# Nanobody variants against a bacterial DUF2185 domain-containing protein

The surface covered by this nanobody lay across several strands of a bacterial DUF2185 domain-containing protein. It combined aliphatic and aromatic side chains with two acidic patches, one around an aspartate-rich loop and the other on a helical segment.

Target sequence: MKIIEENKNKSAITTKYVVNNNSIIVSVFYDEDGDWQFFGKEEVSEEDAIVVSIQEMIDIDKSLVNLPDLKEGESAYRKNKESIWLIRK

Starting nanobody: QVQLVESGGGVVQPGRSLRLSCAASGFSGRVYAKGWYRQAPGKQRELVASIFKVRSMINYADSVKGRFTISRDNSKNTMYLQMNSLKPEDTAVYYCATSSSTRFSLGTVDHWGQGTQVTVSS

The predicted pose of the binder on its target:
Amino acid sequence: MKIIEENKNKSAITTKYVVNNNSIIVSVFYDEDGDWQFFGKEEVSEEDAIVVSIQEMIDIDKSLVNLPDLKEGESAYRKNKESIWLIRK
Amino acid sequence: QVQLVESGGGVVQPGRSLRLSCAASGFSGRVYAKGWYRQAPGKQRELVASIFKVRSMINYADSVKGRFTISRDNSKNTMYLQMNSLKPEDTAVYYCATSSSTRFSLGTVDHWGQGTQVTVSS
């Protein structure tokens, strides 16, 4: 699944650090349920998670459109905002 | 209509194993947390093990850590609890539970199963 092909109104998971503290997104999951999750470098607890739309995520970081095609259960990672995405199975 | 159906409970001797299953159906919203609670007679219901959708994080109660393993099979809409090295203190009714909240506590559980009895005695 490529994020550019996803329903922009679909719910996604991110963290308060990404939304409120401008943390750079370095880890992306296309999970086993076919849902998207977006994380910075911070350690994540259940209380840090927030739900947003795919469109809101792209508005926060337009470089997400460069994410590779991910299968359910796959993730992509990068070192920083200028790095290419690498797939982790 | 949401249904959670537990199975696999029973009576076993200490040191033995059981595997609980929780079959889920009828969900119309997202499930952000799922897991197992247990309730011993005269005690409050307590969390045993959980899976969070967020990064697929898994948590265990300290009393079961290293002995119990939670897992899921999405193709069957089923969650499992493998219980090894069972002790008399594990005797309880075991409930599967789900939440549409990213938090997983008694106050955020949306759906409970009917429960399955696990009895560990000589």

Numbering is sequential along each chain and follows no antibody scheme. Every structure and every change in binding described here came from computational prediction, and none was measured. Each candidate was made from the incumbent, the best design up to that point, and compared with it. Mutations were carried forward only when a candidate became the incumbent.

1. The mutation p.Arg103Thr replaced a CDR3 arginine that only grazed target Glu46 and Glu47. This candidate was predicted to bind much more tightly and became the incumbent. Thr103 rested against both glutamates, suggesting that a compact side chain fitted this spot better than a long, flexible one, despite arginine's complementary charge.

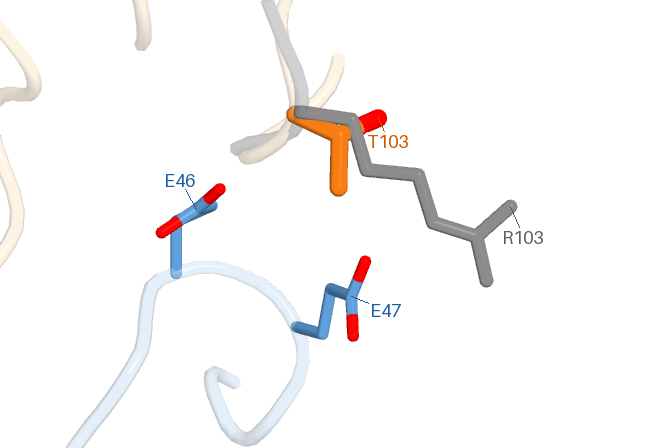
Close-up of p.Arg103Thr, with the old side chain in gray, the new one in orange, and target Glu46 and Glu47 in blue. Here and below, any dashes link polar atoms that lie close in one sampled model; the text goes by what most predictions agree on, which may be fewer bonds.

2. Next door, p.Thr102Tyr changed a threonine that touched target Ala49 and hydrogen-bonded to the Glu46 backbone. The predicted effect was strongly negative. Tyrosine contacted both residues but lacked the hydrogen bond, and binder Tyr32 lost target Ile13. The ring was probably too bulky for this close approach.

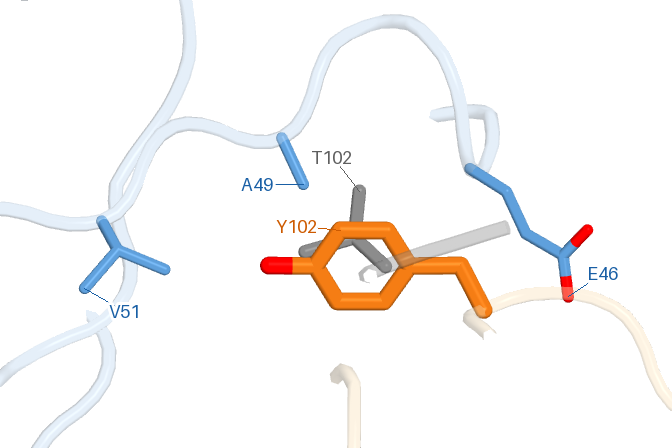
The p.Thr102Tyr mutation beside target Glu46, Ala49 and Val51.

3. In CDR1, p.Tyr32Arg removed a ring that lay against target Ile13 and Val51. It was predicted to destabilize the complex severely. Arg32 formed a salt bridge with target Glu46 instead, while binder Arg30 lost its bridge to target Asp35. The new charge pair apparently could not repay those losses.

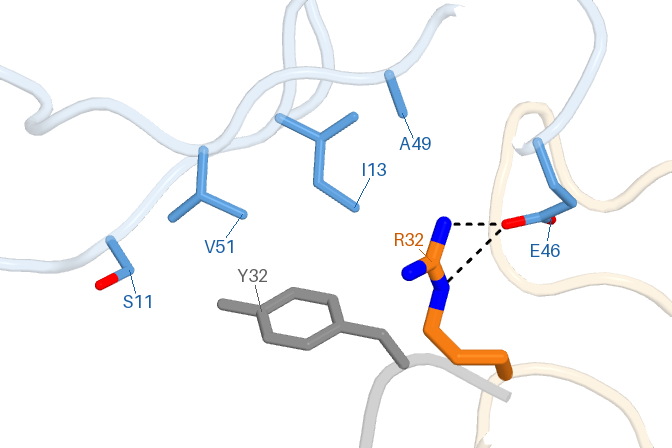
The p.Tyr32Arg mutation with target Ile13, Glu46 and Val51.

4. The CDR2 mutation p.Arg55Val shortened a residue that leaned on target Phe29 and Phe39 and made a backbone hydrogen bond to Gln37. Much weaker binding was predicted. Valine kept those contacts, but binder Val54 lost target Ala49, and binder Thr103 lost both glutamates. A short, beta-branched side chain may have reached the aromatic rings only by shifting the nanobody.

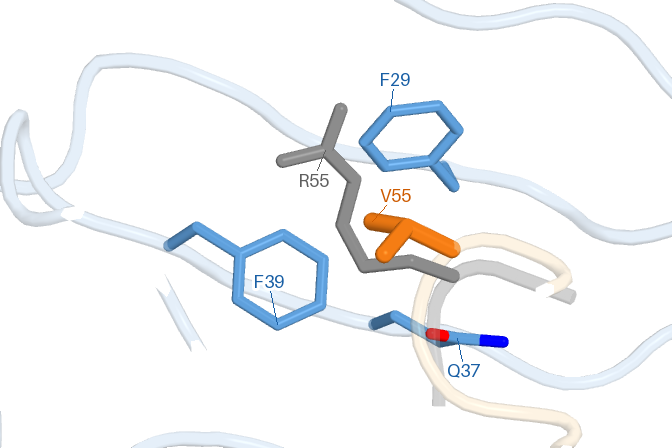
Target Phe29, Gln37 and Phe39 around p.Arg55Val.

5. With p.Met57Asn, an amide replaced a CDR2 methionine lying against target Ser45 and Glu46. Predicted binding was essentially unchanged, and the incumbent stayed. Asn57 hydrogen-bonded to Glu46, which perhaps offset the lost packing.

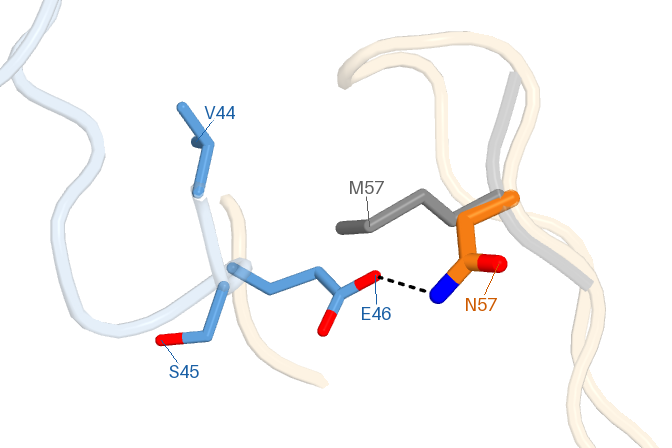
The p.Met57Asn mutation near target Val44, Ser45 and Glu46.

6. The pair p.Tyr32Leu/p.Met57Arg altered both the tyrosine on target Ile13 and Val51 and the methionine on target Ser45 and Glu46. It was computed to be highly unfavorable. Arg57 gained a salt bridge to Glu46, but Leu32 scarcely reached Ile13 and binder Thr103 left the glutamates. Losing the ring was a plausible cause, though this candidate did not separate the mutations.

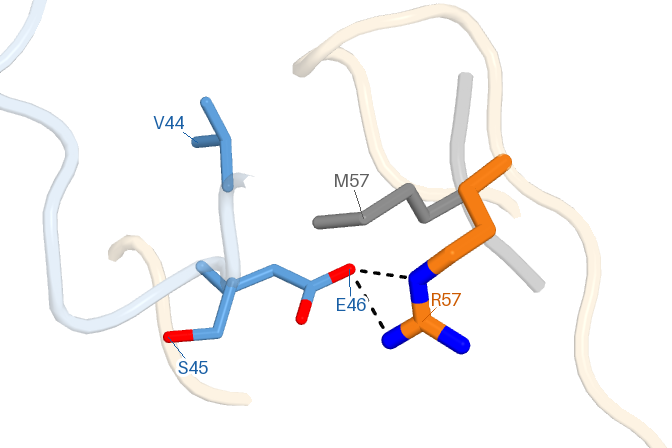
The p.Met57Arg half of the pair, with target Val44, Ser45 and Glu46.

7. In CDR2, p.Lys53His replaced a lysine that touched target Ile13 and formed salt bridges with Asp31, Asp33 and Asp35. The change was predicted to diminish binding. Histidine kept the packing and a backbone hydrogen bond to target Gln37, but offered hydrogen bonds to Asp31 and Asp35 in place of the bridges. A mostly neutral ring probably suited this acidic cluster less well.

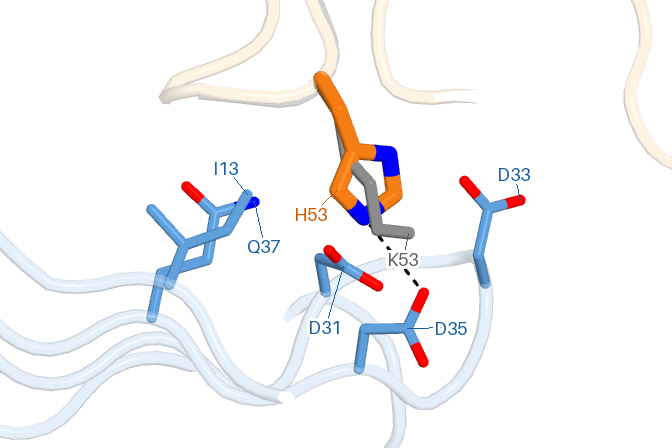
The p.Lys53His mutation among target Ile13, Asp31, Asp33, Asp35 and Gln37.

8. The mutation p.Phe52Lys put a positive charge where a CDR2 phenylalanine rested on target Glu46. Its computed effect was about neutral, so it was not kept. Lys52 retained the contact and added a salt bridge, and binder Phe104 gained a backbone hydrogen bond to the same glutamate, while binder Met57 lost touch with it. That loss and the cost of desolvating the charges may have cancelled the gains.

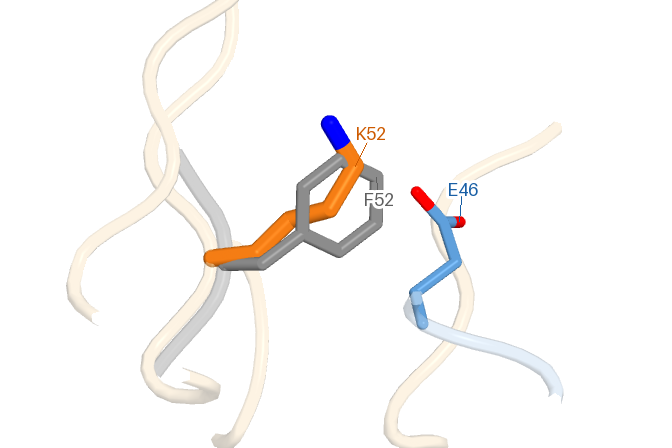
Target Glu46 beside p.Phe52Lys.

9. With p.Val54Tyr, a large ring replaced the CDR2 valine nestled among target Ile13, Phe39 and Ala49. The candidate was predicted to bind more weakly. Tyr54 additionally reached target Val44, Ser45 and Glu46, but binder Met57 lost the latter two, as though the ring had crowded out its neighbor.

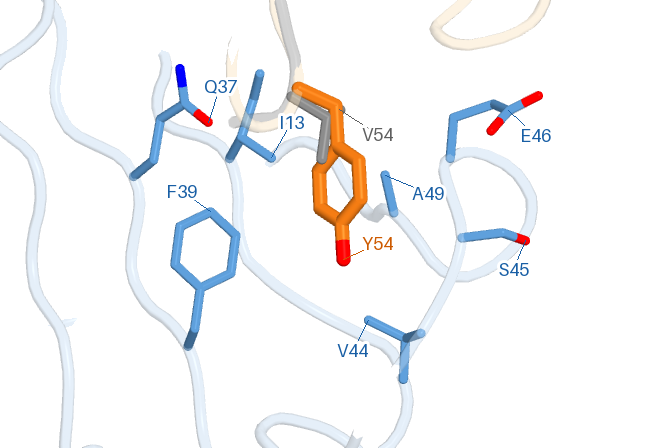
The p.Val54Tyr mutation with target Ile13, Phe39, Val44, Ser45, Glu46 and Ala49.

10. The pair p.Phe52Leu/p.Arg55Leu changed the phenylalanine on target Glu46 and the arginine on target Phe29 and Phe39. Together they were predicted to boost binding, giving a new incumbent. Both leucines preserved the old contacts, and binder Leu55 and Met57 now reached target Val44. A better hydrophobic fit at position 55 was a reasonable explanation, although neither mutation was tested alone.

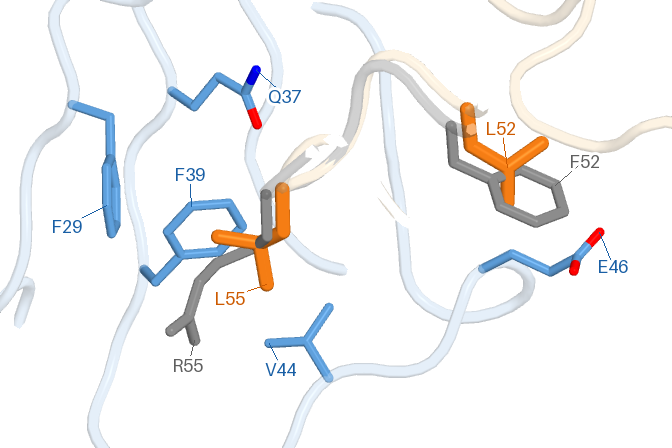
The p.Phe52Leu/p.Arg55Leu pair with target Phe29, Gln37, Phe39, Val44 and Glu46.

11. The mutation p.Ser56Gly trimmed a CDR2 serine that had no consistent contact with the target. Predicted binding hardly moved, and serine stayed. Glycine made no lasting contact either, and the shifts elsewhere in the interface appeared to balance out.

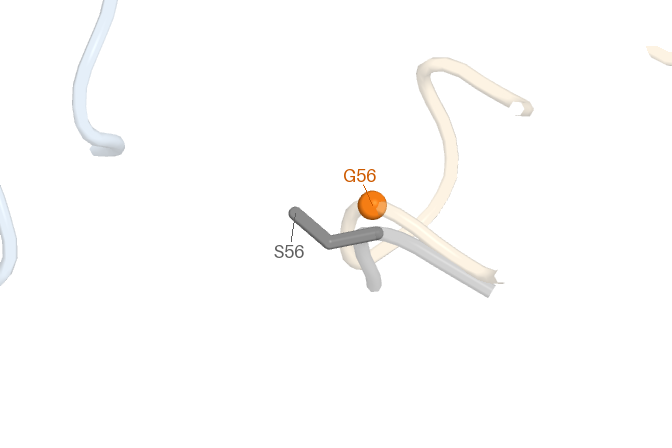
Close-up of p.Ser56Gly, with no target residue near enough to draw.

12. In p.Tyr32Asn/p.Asn59Tyr, the tyrosine on target Ile13 and Val51 changed along with a CDR2 asparagine that brushed target Glu46. The predicted effect was negative. Asn32 only skimmed the two hydrophobic residues, and Tyr59 found no stable partner. This fitted a need for the ring at position 32, though a cost from Tyr59 could not be excluded.

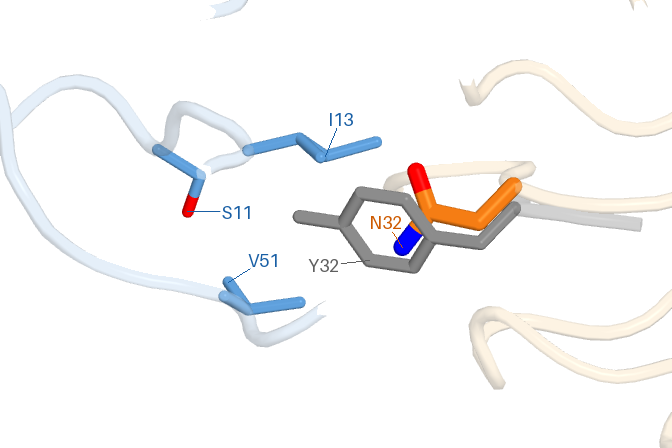
The p.Tyr32Asn mutation near target Ser11, Ile13 and Val51.

13. In CDR3, p.Ser105Thr added a methyl group to a residue without a regular target partner. The candidate was predicted to bind about as well as the incumbent, which remained. Thr105 was similarly unengaged, presumably because the position lay outside the interface.

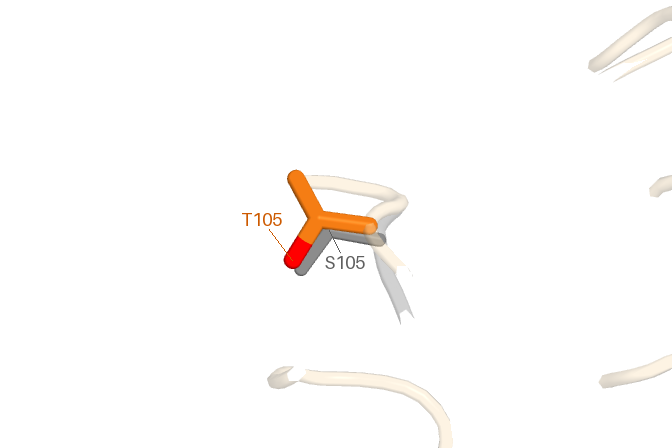
The p.Ser105Thr mutation, with no target residue within drawing range.

14. The mutation p.Leu55Ser cut back the leucine that covered target Phe29, Phe39 and Val44. It was computed to be unfavorable. Serine kept the backbone hydrogen bond to target Gln37 but none of the packing, and binder Met57 also lost Val44. The nonpolar side chain therefore seemed to contribute beyond what the backbone supplied.

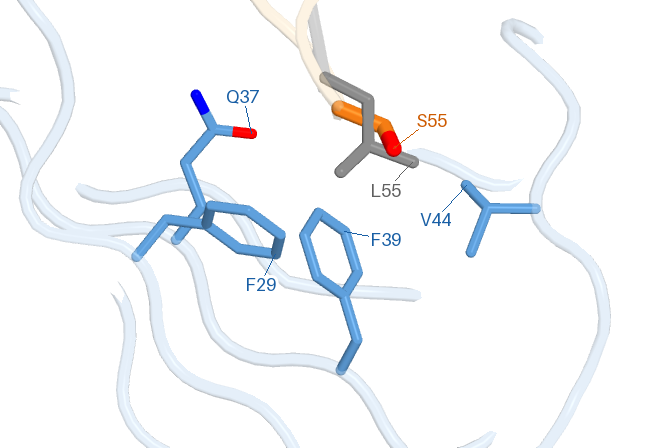
Target Phe29, Gln37, Phe39 and Val44 around p.Leu55Ser.

15. With p.Val54Leu, the valine touching target Ile13, Phe39 and Ala49 grew by one carbon. No appreciable change in binding was predicted, and valine was retained. Leu54 gave up Ile13 while picking up target Val44 and Glu46, apparently an even trade.

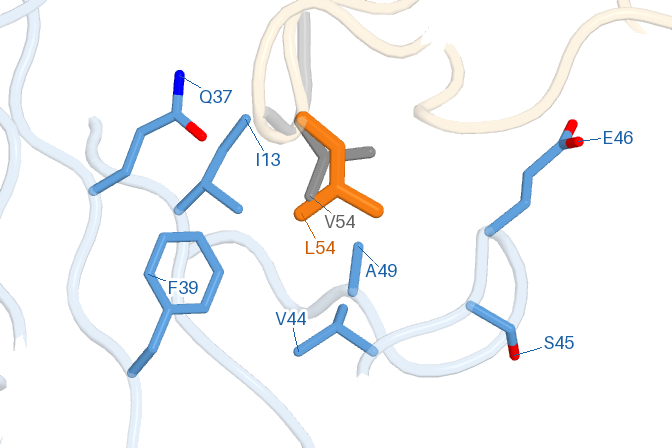
The p.Val54Leu mutation among target Ile13, Phe39, Val44, Glu46 and Ala49.

16. On its own, p.Met57Arg replaced the methionine that now lay against target Val44 and Ser45. It was predicted to stabilize the complex, and this candidate became the incumbent. Arg57 formed a salt bridge with target Glu46 and a hydrogen bond to the Val44 backbone, while binder Val54 traded target Phe39 and Ala49 for Glu46. Arginine's reach and charge probably suited this acidic edge. The result also pointed to p.Tyr32Leu as the liability in candidate 6, although the backgrounds differed.

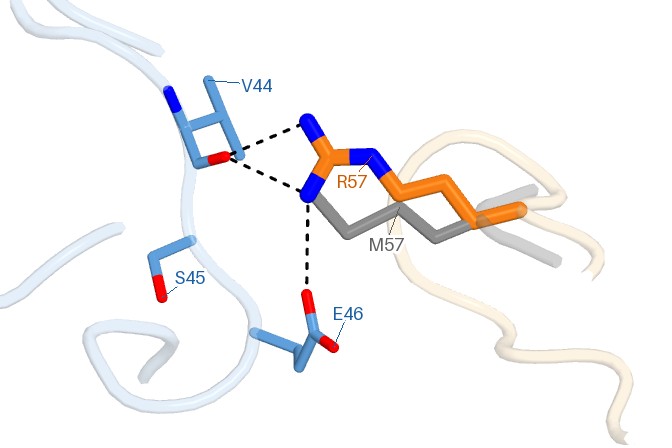
The p.Met57Arg mutation beside target Val44, Ser45 and Glu46.

17. The pair p.Tyr32Leu/p.Leu55Gly changed the tyrosine on target Ile13 and Val51 and the leucine on target Phe29, Phe39 and Val44. This candidate was predicted to bind far more weakly. Leu32 had no persistent contact, Gly55 kept only the backbone bond to target Gln37, and binder Arg30 lost its bridge to target Asp35. Uncovering both hydrophobic patches was the likely cause, with each mutation's share unresolved.

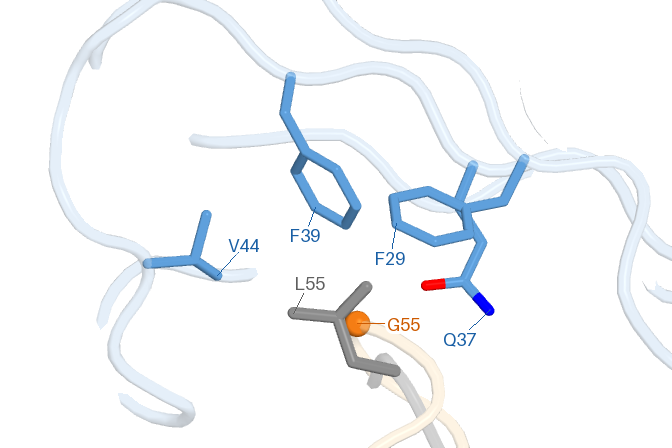
The p.Leu55Gly mutation with target Phe29, Gln37, Phe39 and Val44.

The best design overall was candidate 16, which carried p.Phe52Leu/p.Arg55Leu/p.Met57Arg/p.Arg103Thr. It was predicted to bind much more tightly than the starting nanobody, and its interface was modelled with confidence.

Final sequence: QVQLVESGGGVVQPGRSLRLSCAASGFSGRVYAKGWYRQAPGKQRELVASILKVLSRINYADSVKGRFTISRDNSKNTMYLQMNSLKPEDTAVYYCATSSSTTFSLGTVDHWGQGTQVTVSS

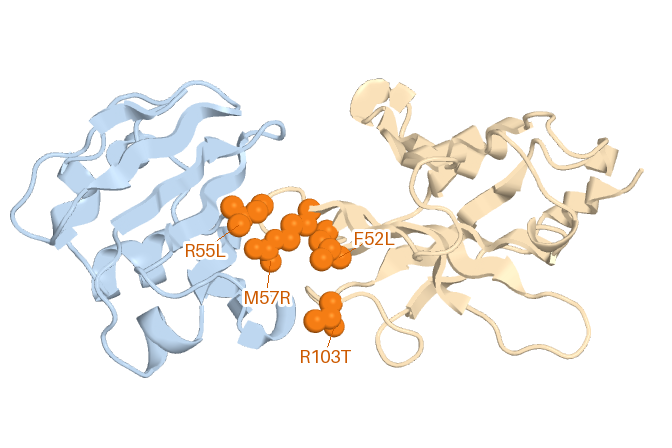
The whole final complex, with the target in pale blue, the nanobody in pale orange, and side chains that differ from the start as orange spheres.

The predictions favored a binder that covered the target's hydrophobic patches and placed positive charges beside them. That meant the Tyr32 ring over target Ile13 and Val51, and a nonpolar side chain with leucine's reach at position 55, over target Phe29, Phe39 and Val44. Binder Lys53 served the target's aspartate cluster, accompanied by Arg30, Arg72 and Asn74, which were never varied. Around target Glu46, the preferred binder residues were a long, charged Arg57 and compact threonines at 102 and 103.

Binder position 52 tolerated varied chemistry, 54 accepted valine or leucine, and small changes at 56 and 105 made little predicted difference. The predictions argued against replacing Tyr32, removing the charge at 53, using short side chains at 55, or putting bulky rings at 54 and 102. They also gave no reward to new salt bridges that came at the expense of the Tyr32 packing.